# Binding an Lrp/AsnC family regulator

The target is an Lrp/AsnC family transcriptional regulator from a Nitrososphaerota archaeon.

Target sequence: MFTRSGERPGRRAGERAGEEQLIRQLPLRLRLLSACVLIRSERGKFETVTERLMQLPQVKKAFAVLGRFDIVADVEARDSLELGRTILKINRLAGVVFTETLPQVEGG

Starting minibinder: GEKKKLSRFVLRKKGKDGKRIRYTLDLYEYEEDGETYREYELIRRDEDDGDEEVVLDAEALADSPAAEEYAEEAFALAMALAQ

A model of the two together, with the target as the first chain:
């Protein structure tokens, strides 16, 4: 069994995510989650990416910024599964090069 | 092929002992032997002493159902550990 620090890609890292961690047994819709998603877009594509972002129901706001990132999106999700799926959808949008997500974790 | 980082997910929490813990989930994409792979790496870092632990490091073919499944599981695990 290999990890990324192991020898071969294409293997799960000991299937720790599948070692019956309790997280898979929680009700998925107990809390509304918020996150700030910082997006780097291809040169010249920020307007198109912003428009596509606003088509996603979980994206509440998206606006252009200056700096290391090009766009900031405010995302709300019903649970961590929906949040993860939304981030993956954002990463697949044409023109998106990289995302960094900062979820709101209040009170732990 | 050369690994490209596509996404990063950062969570911070304070442990019961007052330690500051950061979870970072990185998504990479790379090519090897003509195939495209996705890799999900979840690292726990104790920000007070710098100790790091790889919690999850899993790879799958990018166009397989397993790649999406592993990503969803990794996000869910990161959120659970940070709460």
């Amino acid at each position: 069994m290999f990890t990324r620090s192991g020898e071969r890609p294409g293997r799960r890292a000991g299937e720790r995510a599948g070692e019956e961690q309790l997280i898979r047994q929680l009700p998925l819709r107990l809390r509304l989650l918020s996150a700030c998603v910082l997006i780097r877009s291809e040169r010249g594509k920020f307007e198109t990416v912003t428009e596509r972002l606003m088509q996603l129901p979980q994206v509440k706001k998206a606006f252009a910024v200056l700096g290391r990132f090009d766009i900031v999106a405010d995302v709300e999700a019903r649970d961590s599964l929906e949040l993860g799926r939304t981030i993956l959808k954002i990463n697949r949008l044409a023109g998106v090069v990289f995302t960094e997500t900062l979820p709101q974790v209040e009170g732990g | 092929g050369e690994k490209k980082k596509l996404s990063r997910f950062v969570l911070r929490k304070k442990g019961k002992d007052g330690k500051r813990i950061r979870y970072t989930l990185d998504l990479y994409e790379y090519e090897e032997d003509g195939e495209t792979y996705r890799e999900y790496e979840l690292i726990r870092r104790d920000e007070d002493d710098g100790d790091e632990e790889v919690v999850l490091d899993a790879e799958a073919l990018a166009d397989s159902p397993a790649a999406e499944e592993y990503a969803e599981e990794a996000f869910a695990l990161a959120m659970a550990l940070a709460q």

Every structure and outcome here is computed, and nothing was measured in a lab.

## The binder's first strand

Q: Is R8Q a predicted upgrade for binding over the starting design, our parent sequence?

A: No, it's a large downgrade. Glutamine keeps the backbone hydrogen bonds to target T99 and T101 but loses arginine's packing against target E100, and binder F75 leaves target L88. Arginine's length and charge may suit that acidic neighbour.

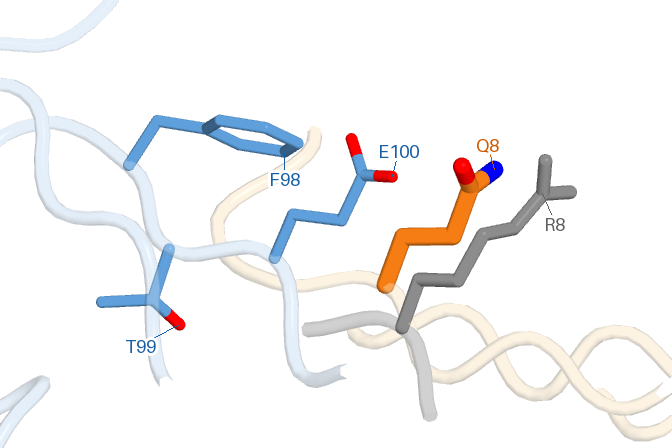
R8Q beside target F98, T99 and E100, with the old side chain gray, the new one orange and target residues blue. Dashes in these pictures mark polar contacts in a single prediction; a bond that most other predictions lack is treated as absent in the text.

Q: True or false: K5F is predicted to outperform the parent sequence.

A: False, it underperforms. Both side chains rest against target F98, but the binder shifts, and its R8, E72 and F75 lose packing against target F98, R85 and L88, respectively. The ring may fit only at their expense.

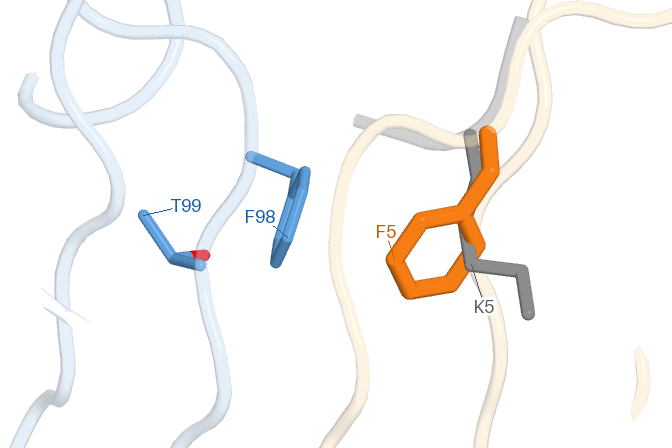
K5F near target F98 and T99, with the old binder laid onto the new pose.

Q: Does R8Y make this a better binder in the model?

A: No, a far worse one. No reliable placement emerges, so contacts cannot be compared. Both replacements for binder R8 remove a long, positive side chain, which suggests it matters beside target E100.

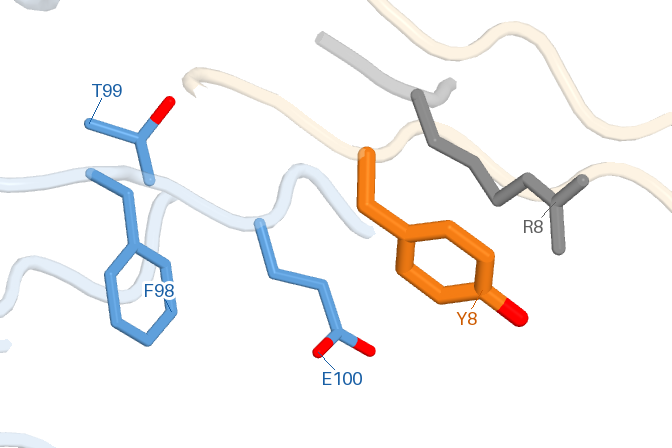
R8Y with target F98, T99 and E100.

Q: Does L6T favour or disfavour predicted binding?

A: It does neither. Either residue hydrogen-bonds to target T99 through its backbone, which may explain the tolerance. Binder S7 loses its bond to target N91 at no evident cost.

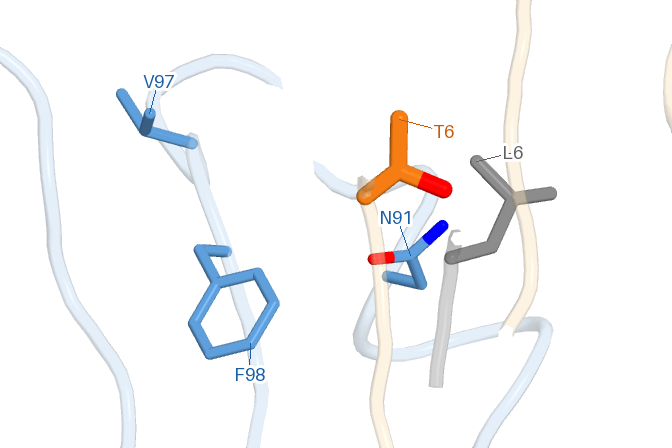
L6T near target N91, V97 and F98.

## Along the binder's strands

Q: Is E59Y an expected upgrade in binding?

A: No, it's a sideways move. The fourth-strand glutamate only grazes the target's N-terminal stretch, whereas tyrosine lies against target R4 and S5 and hydrogen-bonds to the latter's backbone. Binder F75 loses target L88, perhaps cancelling any gain.

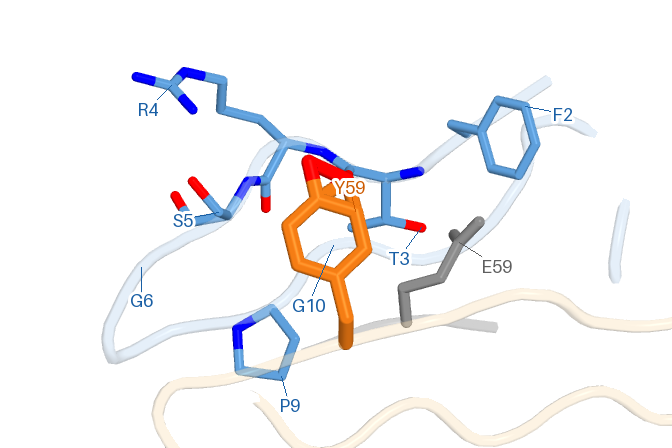
E59Y among target residues including T3, R4 and S5.

Q: True or false: F9M would beat the parent sequence in predicted binding.

A: True, and it becomes the parent sequence. On the first strand, phenylalanine touches target L83, I87, T101 and P103, while methionine keeps only T101 and P103. Lost contacts don't explain a gain, though a flexible side chain may let the binder settle better.

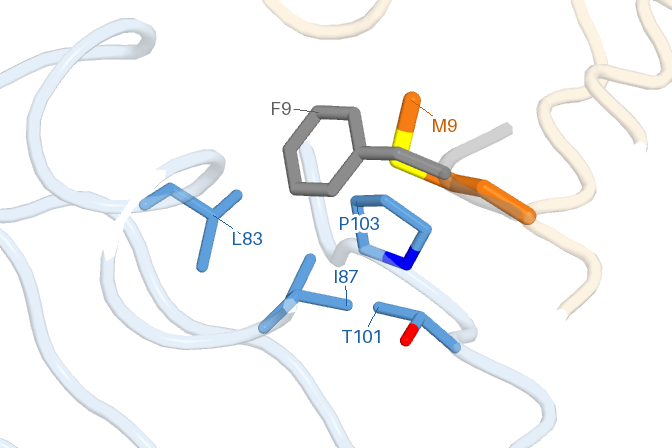
F9M with target L83, I87, T101 and P103.

## The helix and the strands

Q: Do R44E, A76I and M79L together improve modelled binding?

A: Yes, and all three carry forward. On the helix, A76 merely brushes target S80, but isoleucine reaches target I23, S80 and L81. Leucine at 79 keeps methionine's contacts with target S80 and P103 and adds L83. Third-strand position 44 has no lasting contact either way. Fuller hydrophobic packing is a plausible cause, but no substitution is tested alone.

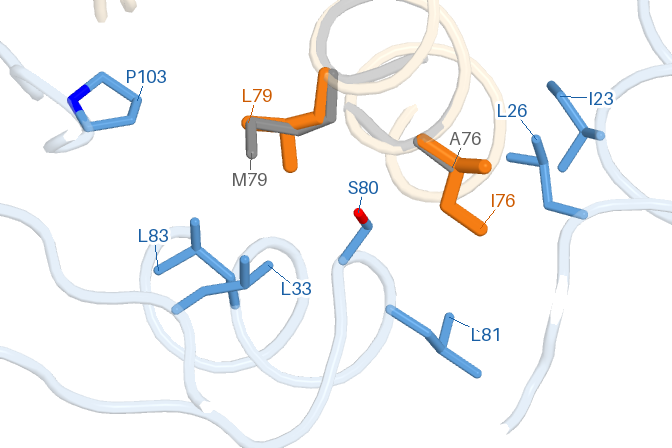
M79L and A76I near target I23, S80, L81, L83 and P103, with the old binder laid onto the new pose.

Q: How does L56S bear on predicted binding?

A: It favours binding and joins the parent sequence. The pose shifts, but neither residue at this fourth-strand position holds a target contact, so the contacts leave the gain unexplained.

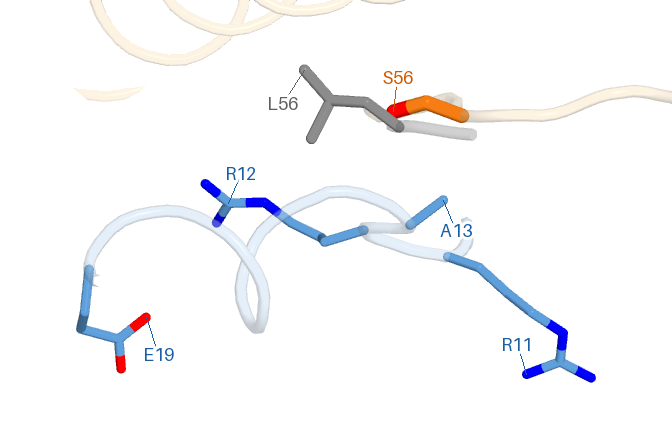
L56S with target R11, R12, A13 and E19.

Q: Is the combination D33W, E72G and E73K a predicted upgrade?

A: No, it's a large downgrade. Binder E72 packs against target L81 and R85 and forms a salt bridge with R85; glycine only skims L81 and may also weaken the helix. Positions 33 and 73 lack steady contacts before and after. Binder R38 also nears the similarly charged target R92, and binder L6 loses a backbone bond to target N91. E72G is the likeliest cause, though unproven.

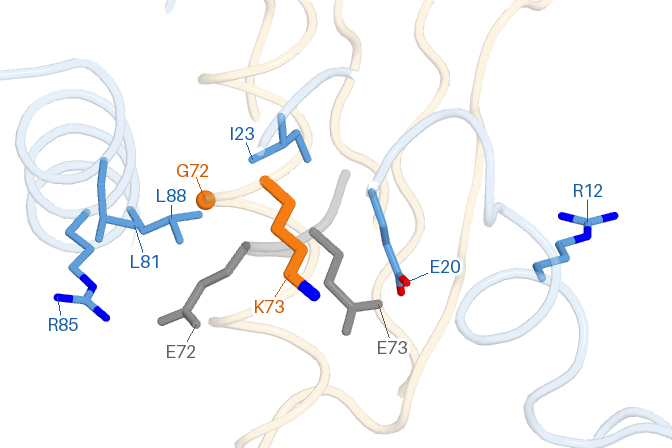
E72G and E73K with target residues including R12, L81 and R85.

Q: True or false: E59R is expected to bind better than the parent sequence.

A: False, the two roughly tie. Glutamate grazes target T3 and R4, and arginine holds no contact. As with tyrosine, this position seems to matter little.

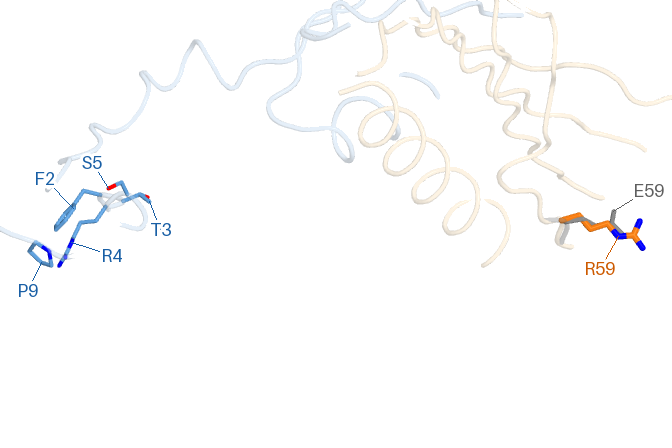
E59R near target F2, T3, R4 and S5.

Q: Do Y37R, Y70L and F75L make a better binder, as modelled?

A: No, a much worse one. Binder F75 covers target G84, I87 and L88, while leucine reaches only G84. Position 70 loses a faint touch on target R8, and position 37 has no steady contact either way. Uncovering the hydrophobic patch probably hurts, although F75L is not isolated.

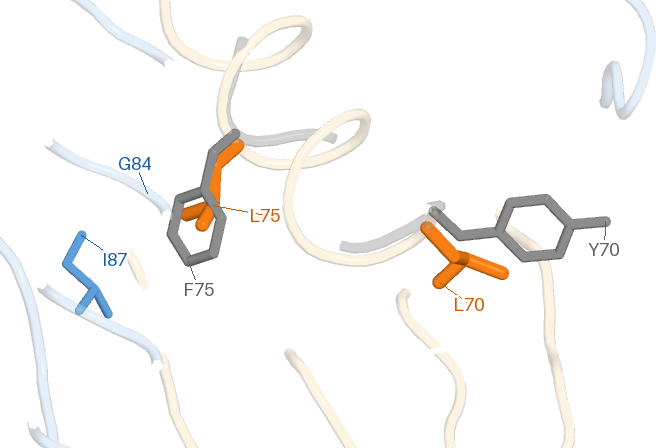
F75L and Y70L with target G84 and I87, the old binder laid onto the new pose.

Q: Do S7T, A60E and I76Y favour or disfavour computed binding?

A: They strongly disfavour it. Threonine at 7 still bonds to target T99 but loses serine's bond to N91. Tyrosine at 76 keeps target S80 and trades L81 for L26, and binder E72 also leaves L81. Position 60 has no lasting contact. Since losing the N91 bond was tolerated with L6T, the bulky tyrosine is a suspect, but the blame cannot be assigned.

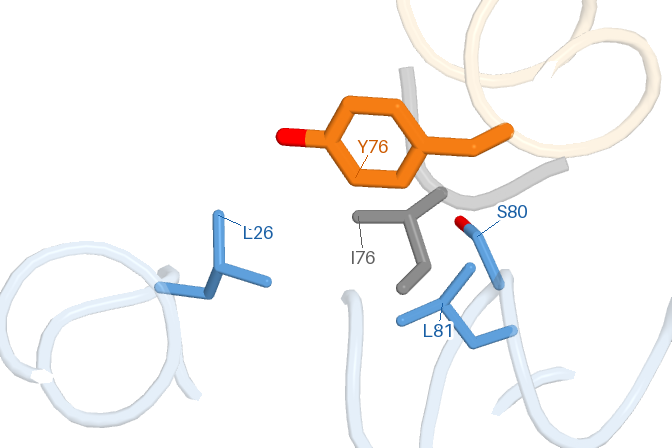
I76Y beside target L26, S80 and L81.

## Around the third and fourth strands

Q: Is Y37H an upgrade in predicted binding?

A: No, it's about level. Neither ring at this third-strand position keeps hold of the target, which may be why the exchange goes unnoticed.

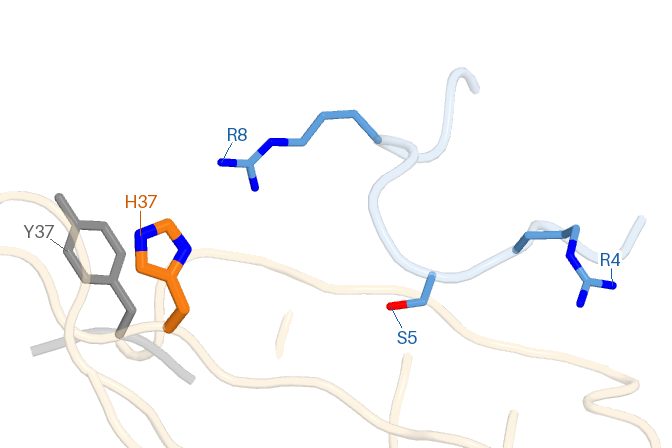
Y37H with target R4, S5 and R8.

Q: True or false: S56W would outperform the parent sequence in the model.

A: False, it falls behind. Serine has no steady contact, and tryptophan only brushes target R12, A13 and G14. Binder I76 gains target L26, while binder L6 loses its backbone bond to target N91. Serine beats both leucine and tryptophan, so a small, polar residue may suit this spot.

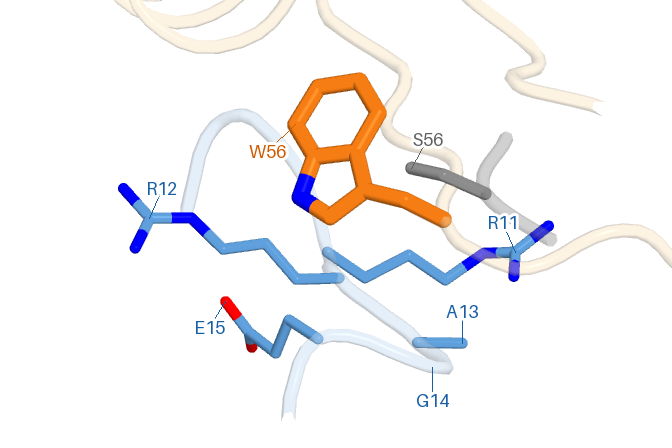
S56W near target R12, A13 and G14.

Q: Do S56V, E59A and Y70A strengthen predicted binding?

A: No, they weaken it greatly, and the binder cannot be placed reliably. In the parent sequence, S56 holds no contact, E59 grazes target T3 and R4, and Y70 grazes target R8. Such light contacts don't explain so large a drop.

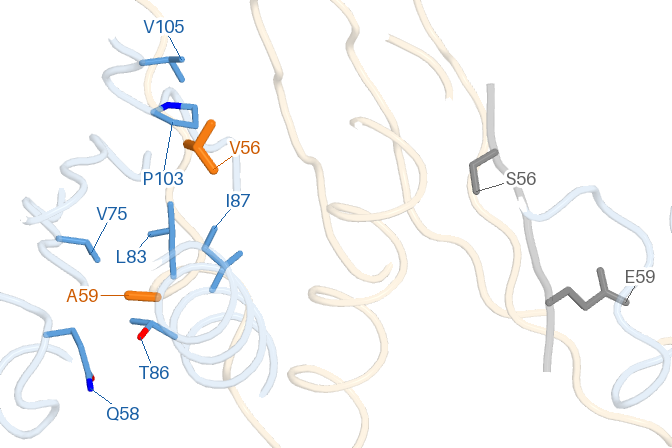
E59A and S56V, laid onto the earlier design's pose, with target residues including L83, I87 and P103.

Q: What do E32S, A60R and E72Y do for expected binding?

A: They strongly disfavour it. Tyrosine at 72 gives up target L81 and the R85 salt bridge for contact with G84; positions 32 and 60 have no steady contacts. Binder V10 gains target E100, but binder L6, F75 and I76 lose target N91, L88 and L81, respectively, and binder R38 approaches target R92. Both variants lacking E72 fare badly, suggesting its charge matters, though each carries other substitutions.

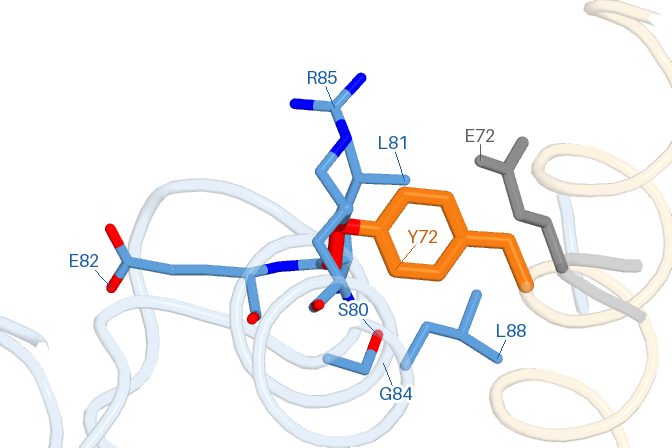
E72Y near target L81, G84, R85 and L88.

## What this target wants

The best design carries F9M, R44E, L56S, A76I and M79L, and is predicted to bind far better than the start.

Final sequence: GEKKKLSRMVLRKKGKDGKRIRYTLDLYEYEEDGETYREYELIERDEDDGDEEVVSDAEALADSPAAEEYAEEAFILALALAQ

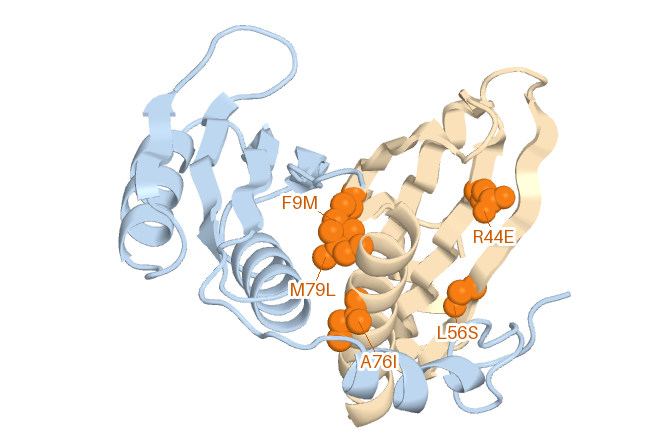
The whole final complex, with the target pale blue, the binder pale orange and side chains that differ from the start as orange spheres.

The predictions favour a binder strand whose positions 6, 8 and 10 pair through the backbone with target T99 and T101. Along it, they prefer lysine to phenylalanine at 5, arginine at 8 against target F98 and E100, and flexible methionine at 9 against target T101 and P103.

On the binder's helix, where the evidence comes from combined substitutions, they favour acidic E72 opposite target R85, aromatic F75 over target G84, I87 and L88, and branched, hydrophobic I76 and L79 around target S80, L81 and L83.

Binder position 56 does best with small, polar serine, while 37 and 59 tolerate the single substitutions tried. The predictions argue against replacing binder R8, putting bulk at 56 and, less certainly, removing the charge at 72, shrinking F75 or placing tyrosine at 76.